# Antibody Fv variants against a Bacteroidota response regulator

The binder, an antibody Fv, covered a surface formed by two helices, nearby loops and a small part of a strand. This patch mixed hydrophobic side chains with lysines and uncharged polar residues. It belonged to the target, a two-component system response regulator from Bacteroidota, of which the sequence below may be a single domain.

Target sequence: MEILVIDDKQSLSELVAQFLGQSYQVTTKENGLEALTWLQKGNLPDLIITDLEMPEMDGFVFIEKVKGSGLFSDIPIIVLSCRESSADRIKCLKLGAQDYMVKPFNPEELLIRVDKLIMQ

Starting design: VH: QVQLQQSGPRLVRPSQTLSLTCAISGDSVGKSSGISSWIRQSPSRGLEWLGRTYYDSRWINEYAVSVKSRITVNPDTSRNQFTLQLNSVTPEDTALYYCARLILLEDLENEFYWGQGTLVTVSS VL: QSALTQPASVSGSPGQSITISCTGTSSDIGNLGFVTWYQQHPDKAPKVLLYYVDKRASGVSSRFSGSKSGNTASLTISGLQAEDQADYHCSSITTSGTYVFGGGTKLTVL

The predicted pose of the binder on its target:
Amino acid sequence: MEILVIDDKQSLSELVAQFLGQSYQVTTKENGLEALTWLQKGNLPDLIITDLEMPEMDGFVFIEKVKGSGLFSDIPIIVLSCRESSADRIKCLKLGAQDYMVKPFNPEELLIRVDKLIMQ
Amino acid sequence: QVQLQQSGPRLVRPSQTLSLTCAISGDSVGKSSGISSWIRQSPSRGLEWLGRTYYDSRWINEYAVSVKSRITVNPDTSRNQFTLQLNSVTPEDTALYYCARLILLEDLENEFYWGQGTLVTVSS
Amino acid sequence: QSALTQPASVSGSPGQSITISCTGTSSDIGNLGFVTWYQQHPDKAPKVLLYYVDKRASGVSSRFSGSKSGNTASLTISGLQAEDQADYHCSSITTSGTYVFGGGTKLTVL
Repeated sequence: MEILVIDDKQSLSELVAQFLGQSYQVTTKENGLEALTWLQKGNLPDLIITDLEMPEMDGFVFIEKVKGSGLFSDIPIIVLSCRESSADRIKCLKLGAQDYMVKPFNPEELLIRVDKLIMQ
Repeated sequence: QVQLQQSGPRLVRPSQTLSLTCAISGDSVGKSSGISSWIRQSPSRGLEWLGRTYYDSRWINEYAVSVKSRITVNPDTSRNQFTLQLNSVTPEDTALYYCARLILLEDLENEFYWGQGTLVTVSS
Repeated sequence: QSALTQPASVSGSPGQSITISCTGTSSDIGNLGFVTWYQQHPDKAPKVLLYYVDKRASGVSSRFSGSKSGNTASLTISGLQAEDQADYHCSSITTSGTYVFGGGTKLTVL
């Protein structure tokens, strides 16, 4: 089972990859454009974790493109973001994200949410 | 504009190595959004994908099972080209060889480019 | 023997719609949506018409459309024209990360 983690903060991506890597194969990308390119090279992860604020292509645009694609729309997405507003949460859910977590976060809680979505 | 120019011998003897080169202009072989491939076509087997190379944090190579033990595709960033080497050829490797390049763009838009083709005959 | 199955030939009259099938397995078309369709005129390199099942390449007429159901992808050409006479190929990525082609379909425009 493979997870794609998209965050421009390398220390956070490494933390998430180390923690989830005990149970999953983890691939990290620094922005939505690199992530979308990786998907298009024939890579279909079982779940995506994405930040919202990233260079080149932000998480809102990334979610929209993935969920608007007939090819990738079935991949569950968890948003992991510093943004706390109800408006941002609602926007991501309307774009098709399955879950939304606010930073700072508990890695054990993240794993529980990941396990729940992958087992569906 | 992106163009692919092929070069290499048109006649190769059995048991030798078939070597072809695809030179790229208008794009860089090492650009992470680009995928370089070799495809061949023969009357008996139709179109056959041989392999690809691309950069994603490191160089990745993927090869067709049928040729995996004999094939190498090498990128060359200094000459902006990529090569095909197919070892231990037999007359069954006689085919029209194409290089191709896929450029991945935003919004799932893709561009496709083909070399002119090189007919390679494997014969004594 | 091709990994993907296409009919050897299809024919149609100008103005008709025709459909070319491409059948694989769950290890390619069935579980992956990386189906590509190519048009090839005599003595020319193949040209990509559609990729990702149904997305038209740049400059390709809206008369070409694609779909997929189960292990079978389909190319539909509406408003058939004389210039559509060509060979048509399909390809898919496999779950092992390789690509496979169909045997090709010769379209004759009557």

All structures and outcomes here are computational predictions, and none has been checked by experiment.

Binder residues carry the prefix H: (heavy chain) or L: (light chain), and target residues have no prefix. Numbering is sequential along each chain and follows no antibody scheme. Each mutant was made from and compared with the reference, the best design up to that point, which at first was the starting design.

## 1. L:Phe34Tyr

L:Phe34Tyr in CDR-L1 was predicted to be tolerated, with binding about unchanged. Both rings lay against Gly42, Leu44, Leu71 and Phe72, and the added hydroxyl hydrogen-bonded to the backbone of Leu39 and Asn43. H:Asn110 gained a hydrogen bond to Gln40, while the bond from L:Tyr52 moved to that residue's backbone. The new bonds may only have repaid the cost of taking polar groups out of water. The starting design remained the reference.

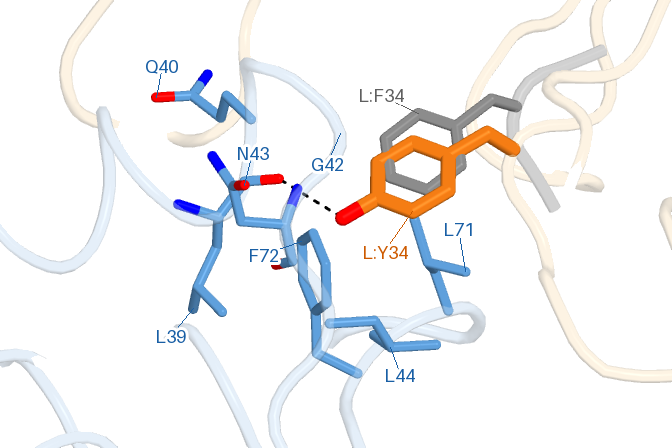
L:Phe34Tyr near Leu39, Asn43, Leu44 and Leu71, with the old side chain gray, the new one orange and target residues blue. In every panel, a dashed line is a polar contact in that particular model; the text follows the consensus of the predictions, so the two can differ.

## 2. H:Ile35Tyr

H:Ile35Tyr in CDR-H1 was predicted to impair binding severely and was dropped. The isoleucine had rested against Lys41, but the mutant could not be placed reliably on the target. A tyrosine ring was probably too bulky for this space, which H:Tyr54 and H:Leu104 also bordered.

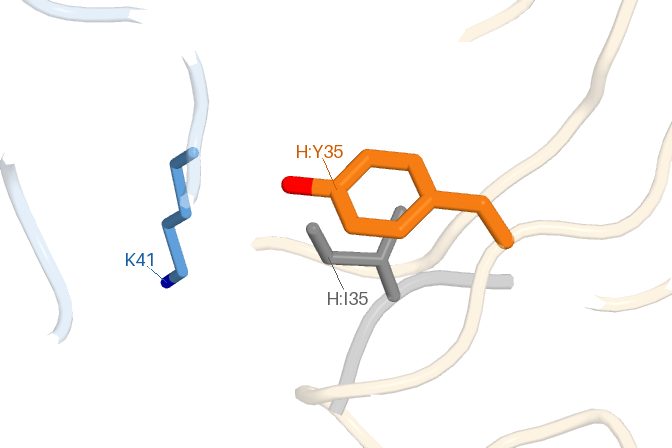
H:Ile35Tyr beside target Lys41.

## 3. L:Gly97Lys

With L:Gly97Lys in CDR-L3, predicted affinity was much higher. Glycine had made no lasting contact with the target, whereas lysine hydrogen-bonded to Asn43. Its long, flexible side chain apparently carried a donor across to a polar loop residue that glycine could not reach. This mutant became the reference.

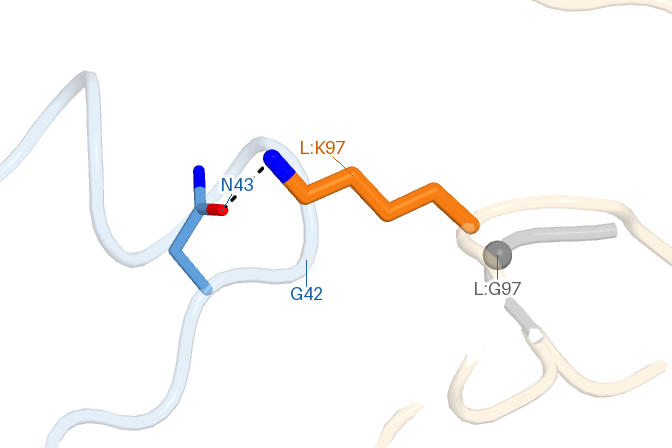
L:Gly97Lys with target Gly42 and Asn43.

## 4. H:Glu106Arg/L:Lys97Gly

Predicted binding was much weaker for H:Glu106Arg/L:Lys97Gly. In CDR-H3, the glutamate had only grazed Leu33, Leu36, Met57 and Lys65. Arginine leaned on Leu33, formed a salt bridge with Glu56 and hydrogen-bonded to its backbone. Meanwhile, the return to glycine in CDR-L3 removed the bond to Asn43. Given mutant 3, that reversal could plausibly account for the decline, though the pair did not reveal arginine's own effect. Neither substitution was kept.

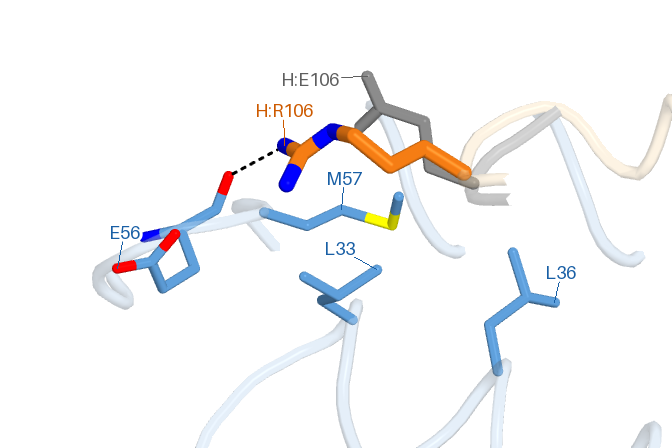
H:Glu106Arg with target Leu33, Leu36, Glu56 and Met57.

## 5. L:Ile93Gln

L:Ile93Gln in CDR-L3 left predicted affinity about the same. Isoleucine had sat against Gly42, while glutamine only brushed Lys41 and Gly42. L:Leu32 also lost contact with Leu44, as did L:Phe34 with Gln40 and Phe72. These contacts may have contributed little, since their loss carried no clear penalty. The reference was unchanged.

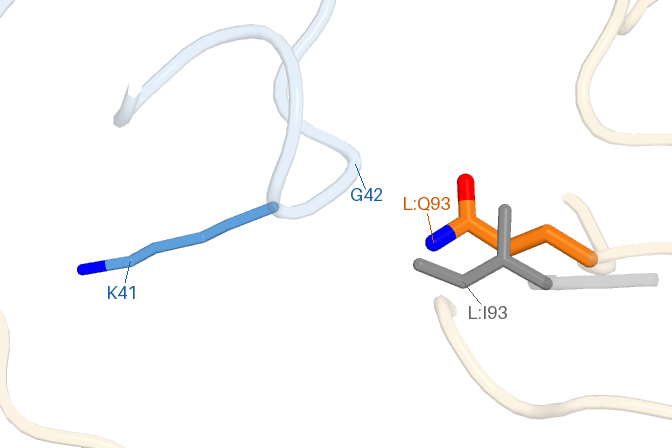
L:Ile93Gln next to target Lys41 and Gly42.

## 6. H:Glu106Leu

H:Glu106Leu was predicted to weaken binding. Leucine settled against Leu33 and Met57, which glutamate had scarcely reached, so the contacts alone did not explain the result. One possibility is that this CDR-H3 position stayed partly exposed to water and suited a charged side chain better. Glutamate was retained.

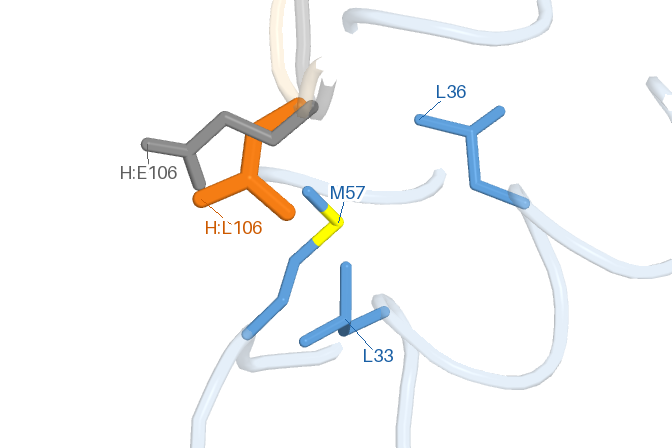
H:Glu106Leu among target Leu33, Leu36 and Met57.

## 7. H:Ser33Leu

Predicted affinity was lower with H:Ser33Leu in CDR-H1. Serine had made only glancing contact with Thr37, and leucine packed against it. The added contact did not account for the decline, although covering a polar helix residue with a larger nonpolar group may have been unfavorable. The reference kept its serine.

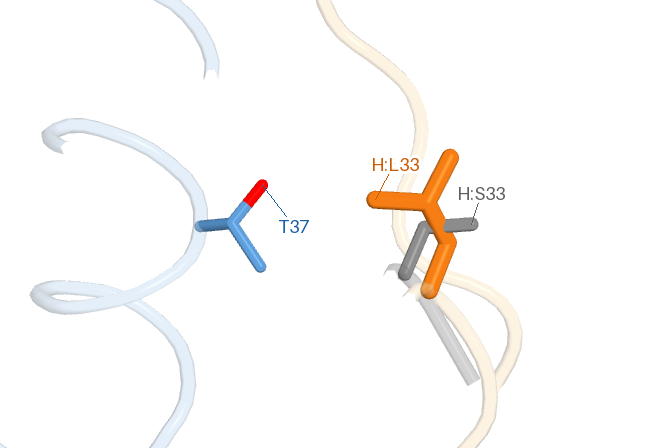
H:Ser33Leu beside target Thr37.

## 8. H:Asp56Tyr

H:Asp56Tyr in CDR-H2 was predicted to be highly damaging. Aspartate had formed a salt bridge with Lys29 on the target's strand, and the mutant gave no dependable model of the complex. Loss of the charge pair was a likely cause, possibly compounded by the ring's bulk. The substitution was discarded.

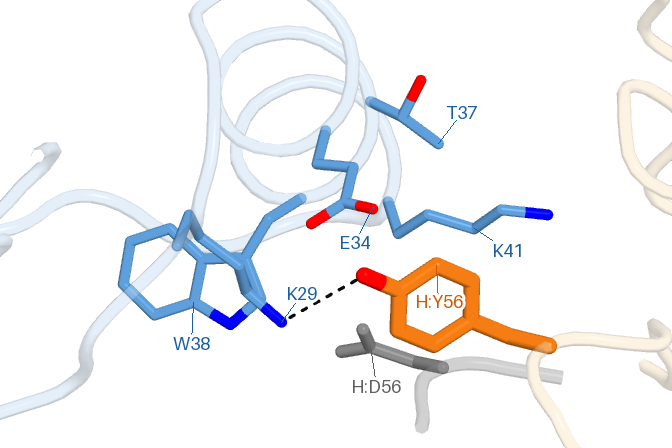
H:Asp56Tyr with target Lys29, Glu34, Trp38 and Lys41.

## 9. L:Phe34Thr

For L:Phe34Thr, predicted binding was far weaker. In the reference, the phenylalanine spanned Gln40, Gly42, Leu44, Leu71 and Phe72, but with threonine the binding arrangement became uncertain. Since tyrosine had been tolerated, the position appeared to need a broad ring to cover this largely nonpolar meeting of two target loops. Phenylalanine stayed.

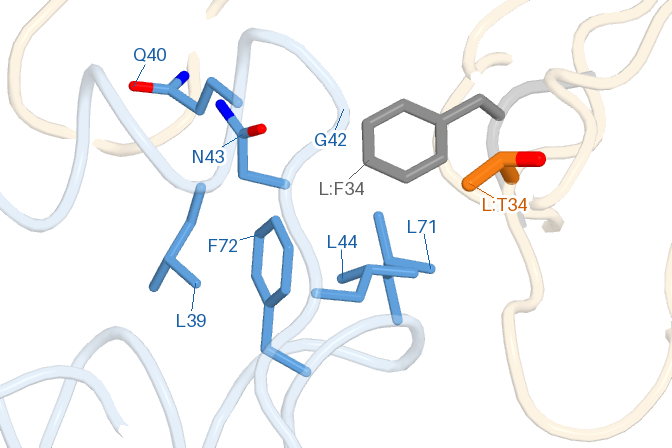
L:Phe34Thr facing target Gln40, Gly42, Leu44, Leu71 and Phe72.

## 10. H:Leu104His

H:Leu104His in CDR-H3 was predicted to impair binding and was not carried forward. Both side chains lay against Gln40 and Lys41. Elsewhere, H:Leu108 gained contact with Ser69 and L:Leu32 lost contact with Leu44. These shifts offered no clear explanation, but leucine may have matched the aliphatic stems of Gln40 and Lys41 better than a polar ring did.

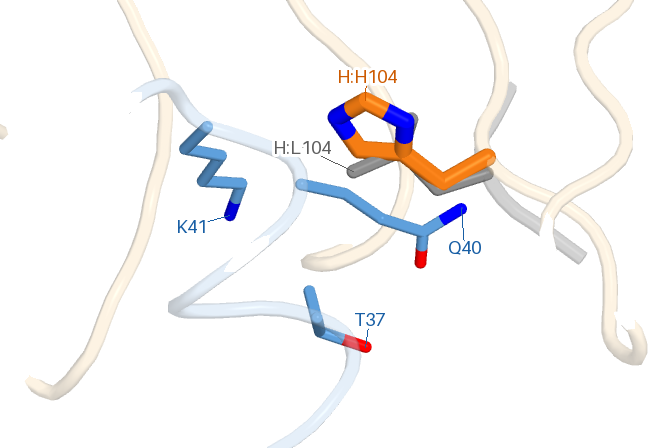
H:Leu104His with target Thr37, Gln40 and Lys41.

## 11. L:Gly33Asn/L:Ile93Leu

The pair L:Gly33Asn/L:Ile93Leu was predicted to improve binding. In CDR-L1, asparagine rested on Leu71, which glycine had only skimmed. In CDR-L3, leucine preserved isoleucine's contact with Gly42. Either fuller coverage of Leu71 or a better fit at Gly42 could have helped, but neither substitution was tested alone. Both entered the new reference.

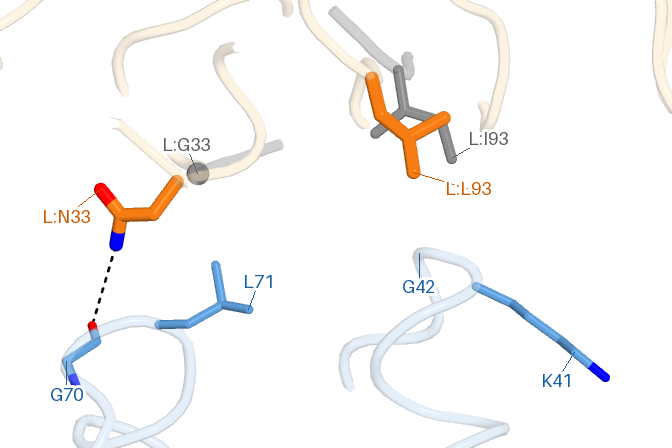
L:Gly33Asn/L:Ile93Leu with target Lys41, Gly42, Gly70 and Leu71.

## 12. H:Glu106Asp

H:Glu106Asp was predicted to be roughly neutral. Like glutamate, aspartate stayed at the fringe of Leu33, Leu36, Met57 and Lys65, although H:Asn110 lost its hydrogen bond to Gln40. Shortening a loosely engaged side chain while keeping its charge presumably changed little. The reference stood.

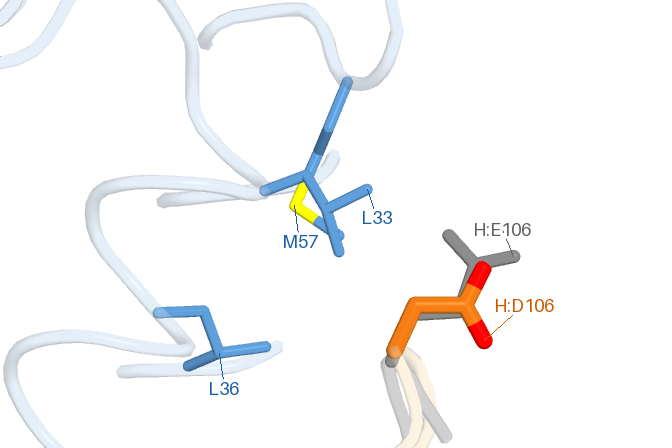
H:Glu106Asp near target Leu33, Leu36 and Met57.

## 13. H:Tyr54Gln

With H:Tyr54Gln in CDR-H2, predicted affinity was lower. Glutamine maintained the packing against Lys41 and added a hydrogen bond to it, but Gln40 lost its bond to H:Asn110 and its packing with L:Tyr52. An aromatic face along the lysine may have been worth more than the new bond, and the loosening around Gln40 may also have mattered. Tyrosine was kept.

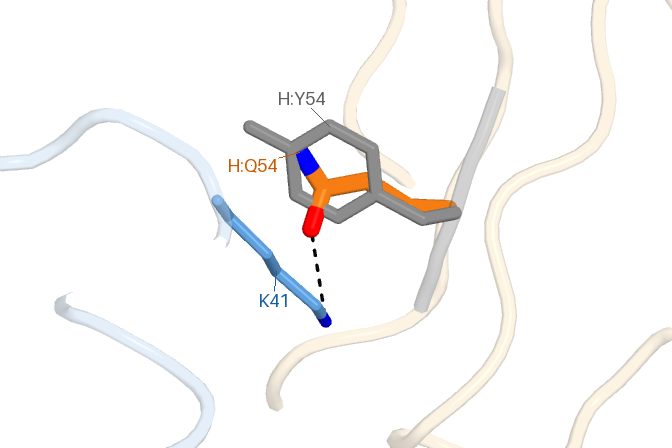
H:Tyr54Gln alongside target Lys41.

## 14. H:Leu108Tyr

H:Leu108Tyr in CDR-H3 was predicted to strengthen binding. Leucine had contacted Leu36 and Gln40. Tyrosine kept both, extended to Ser69, Leu71 and Phe72, and hydrogen-bonded to the backbone of Lys65. In addition, the H:Leu105 backbone bonded to Gln40 and H:Glu106 settled against Met57. The ring seemed to fill the mostly hydrophobic space between the target's helices, with its hydroxyl satisfied at the far end. This mutant took over as the reference.

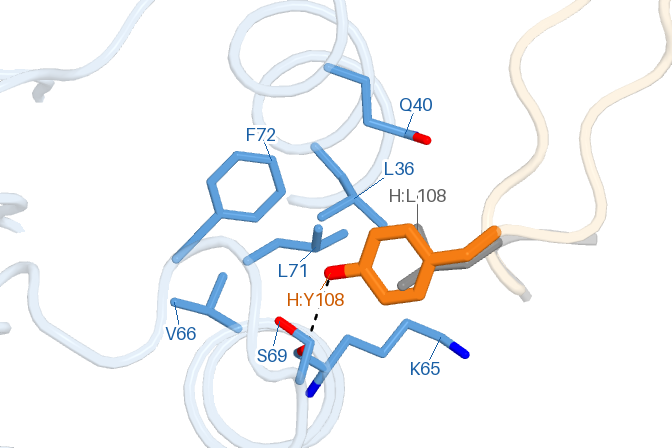
H:Leu108Tyr among target Leu36, Gln40, Lys65, Ser69, Leu71 and Phe72.

## 15. H:Glu106Arg

On its own, H:Glu106Arg left predicted binding essentially unchanged and was not adopted. Arginine kept the contact with Met57 and added a hydrogen bond to the Glu56 backbone. The position thus appeared to accept either charge. Although the background differed, this supported the loss of L:Lys97 as the main liability in mutant 4.

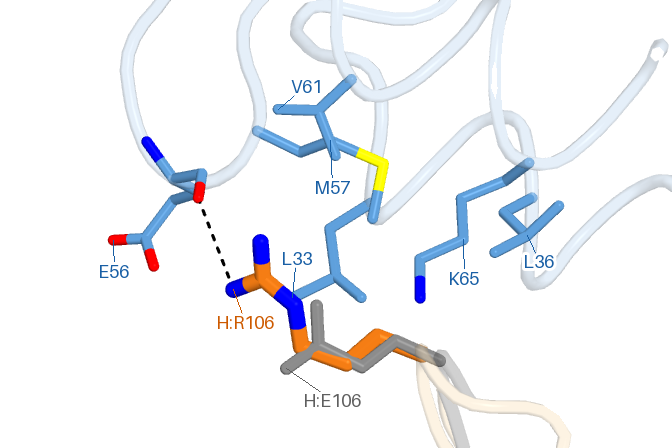
H:Glu106Arg with target Leu33, Glu56, Met57 and Lys65.

## The best design

Mutant 14 ranked highest, carrying H:Leu108Tyr/L:Gly33Asn/L:Ile93Leu/L:Gly97Lys. Its predicted binding was much stronger than that of the starting design, and its interface was modelled with confidence.

Final sequence: VH: QVQLQQSGPRLVRPSQTLSLTCAISGDSVGKSSGISSWIRQSPSRGLEWLGRTYYDSRWINEYAVSVKSRITVNPDTSRNQFTLQLNSVTPEDTALYYCARLILLEDYENEFYWGQGTLVTVSS VL: QSALTQPASVSGSPGQSITISCTGTSSDIGNLNFVTWYQQHPDKAPKVLLYYVDKRASGVSSRFSGSKSGNTASLTISGLQAEDQADYHCSSLTTSKTYVFGGGTKLTVL

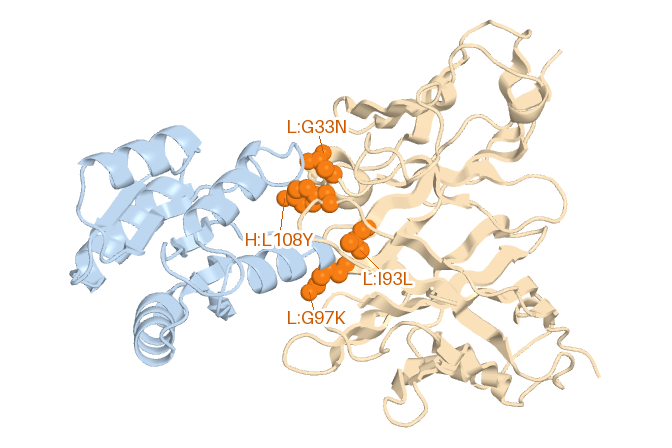
The whole final complex, with the target pale blue, the binder pale orange and side chains that differ from the start as orange spheres.

## What this target wants from a binder

The modelled interface centered on Gln40 and Lys41 at the end of a helix. H:Ile35, H:Tyr54 and H:Leu104 enclosed Lys41, supported by hydrogen bonds from H:Ser32, H:Arg52 and H:Tyr55. H:Leu105, H:Asn110 and L:Tyr52 bonded to Gln40.

The predictions favored aliphatic side chains at H:35 and H:104, an aromatic one at H:54, and an acid at H:56 opposite Lys29. Near Leu71 and Phe72, they favored phenylalanine or tyrosine at L:34 and tyrosine at H:108. Lysine at L:97, reaching Asn43, gave the largest predicted gain. L:Asn33 and L:Leu93 were favored as a pair, though neither was a main contact in the final model.

The predictions argued against tyrosine at H:35 or H:56, removing the ring at L:34 or H:54, histidine at H:104, and glycine at L:97. They also disfavored leucine at H:33 and H:106, where serine and a charged residue, respectively, fared better. An extra contact or hydrogen bond did not by itself ensure higher predicted affinity.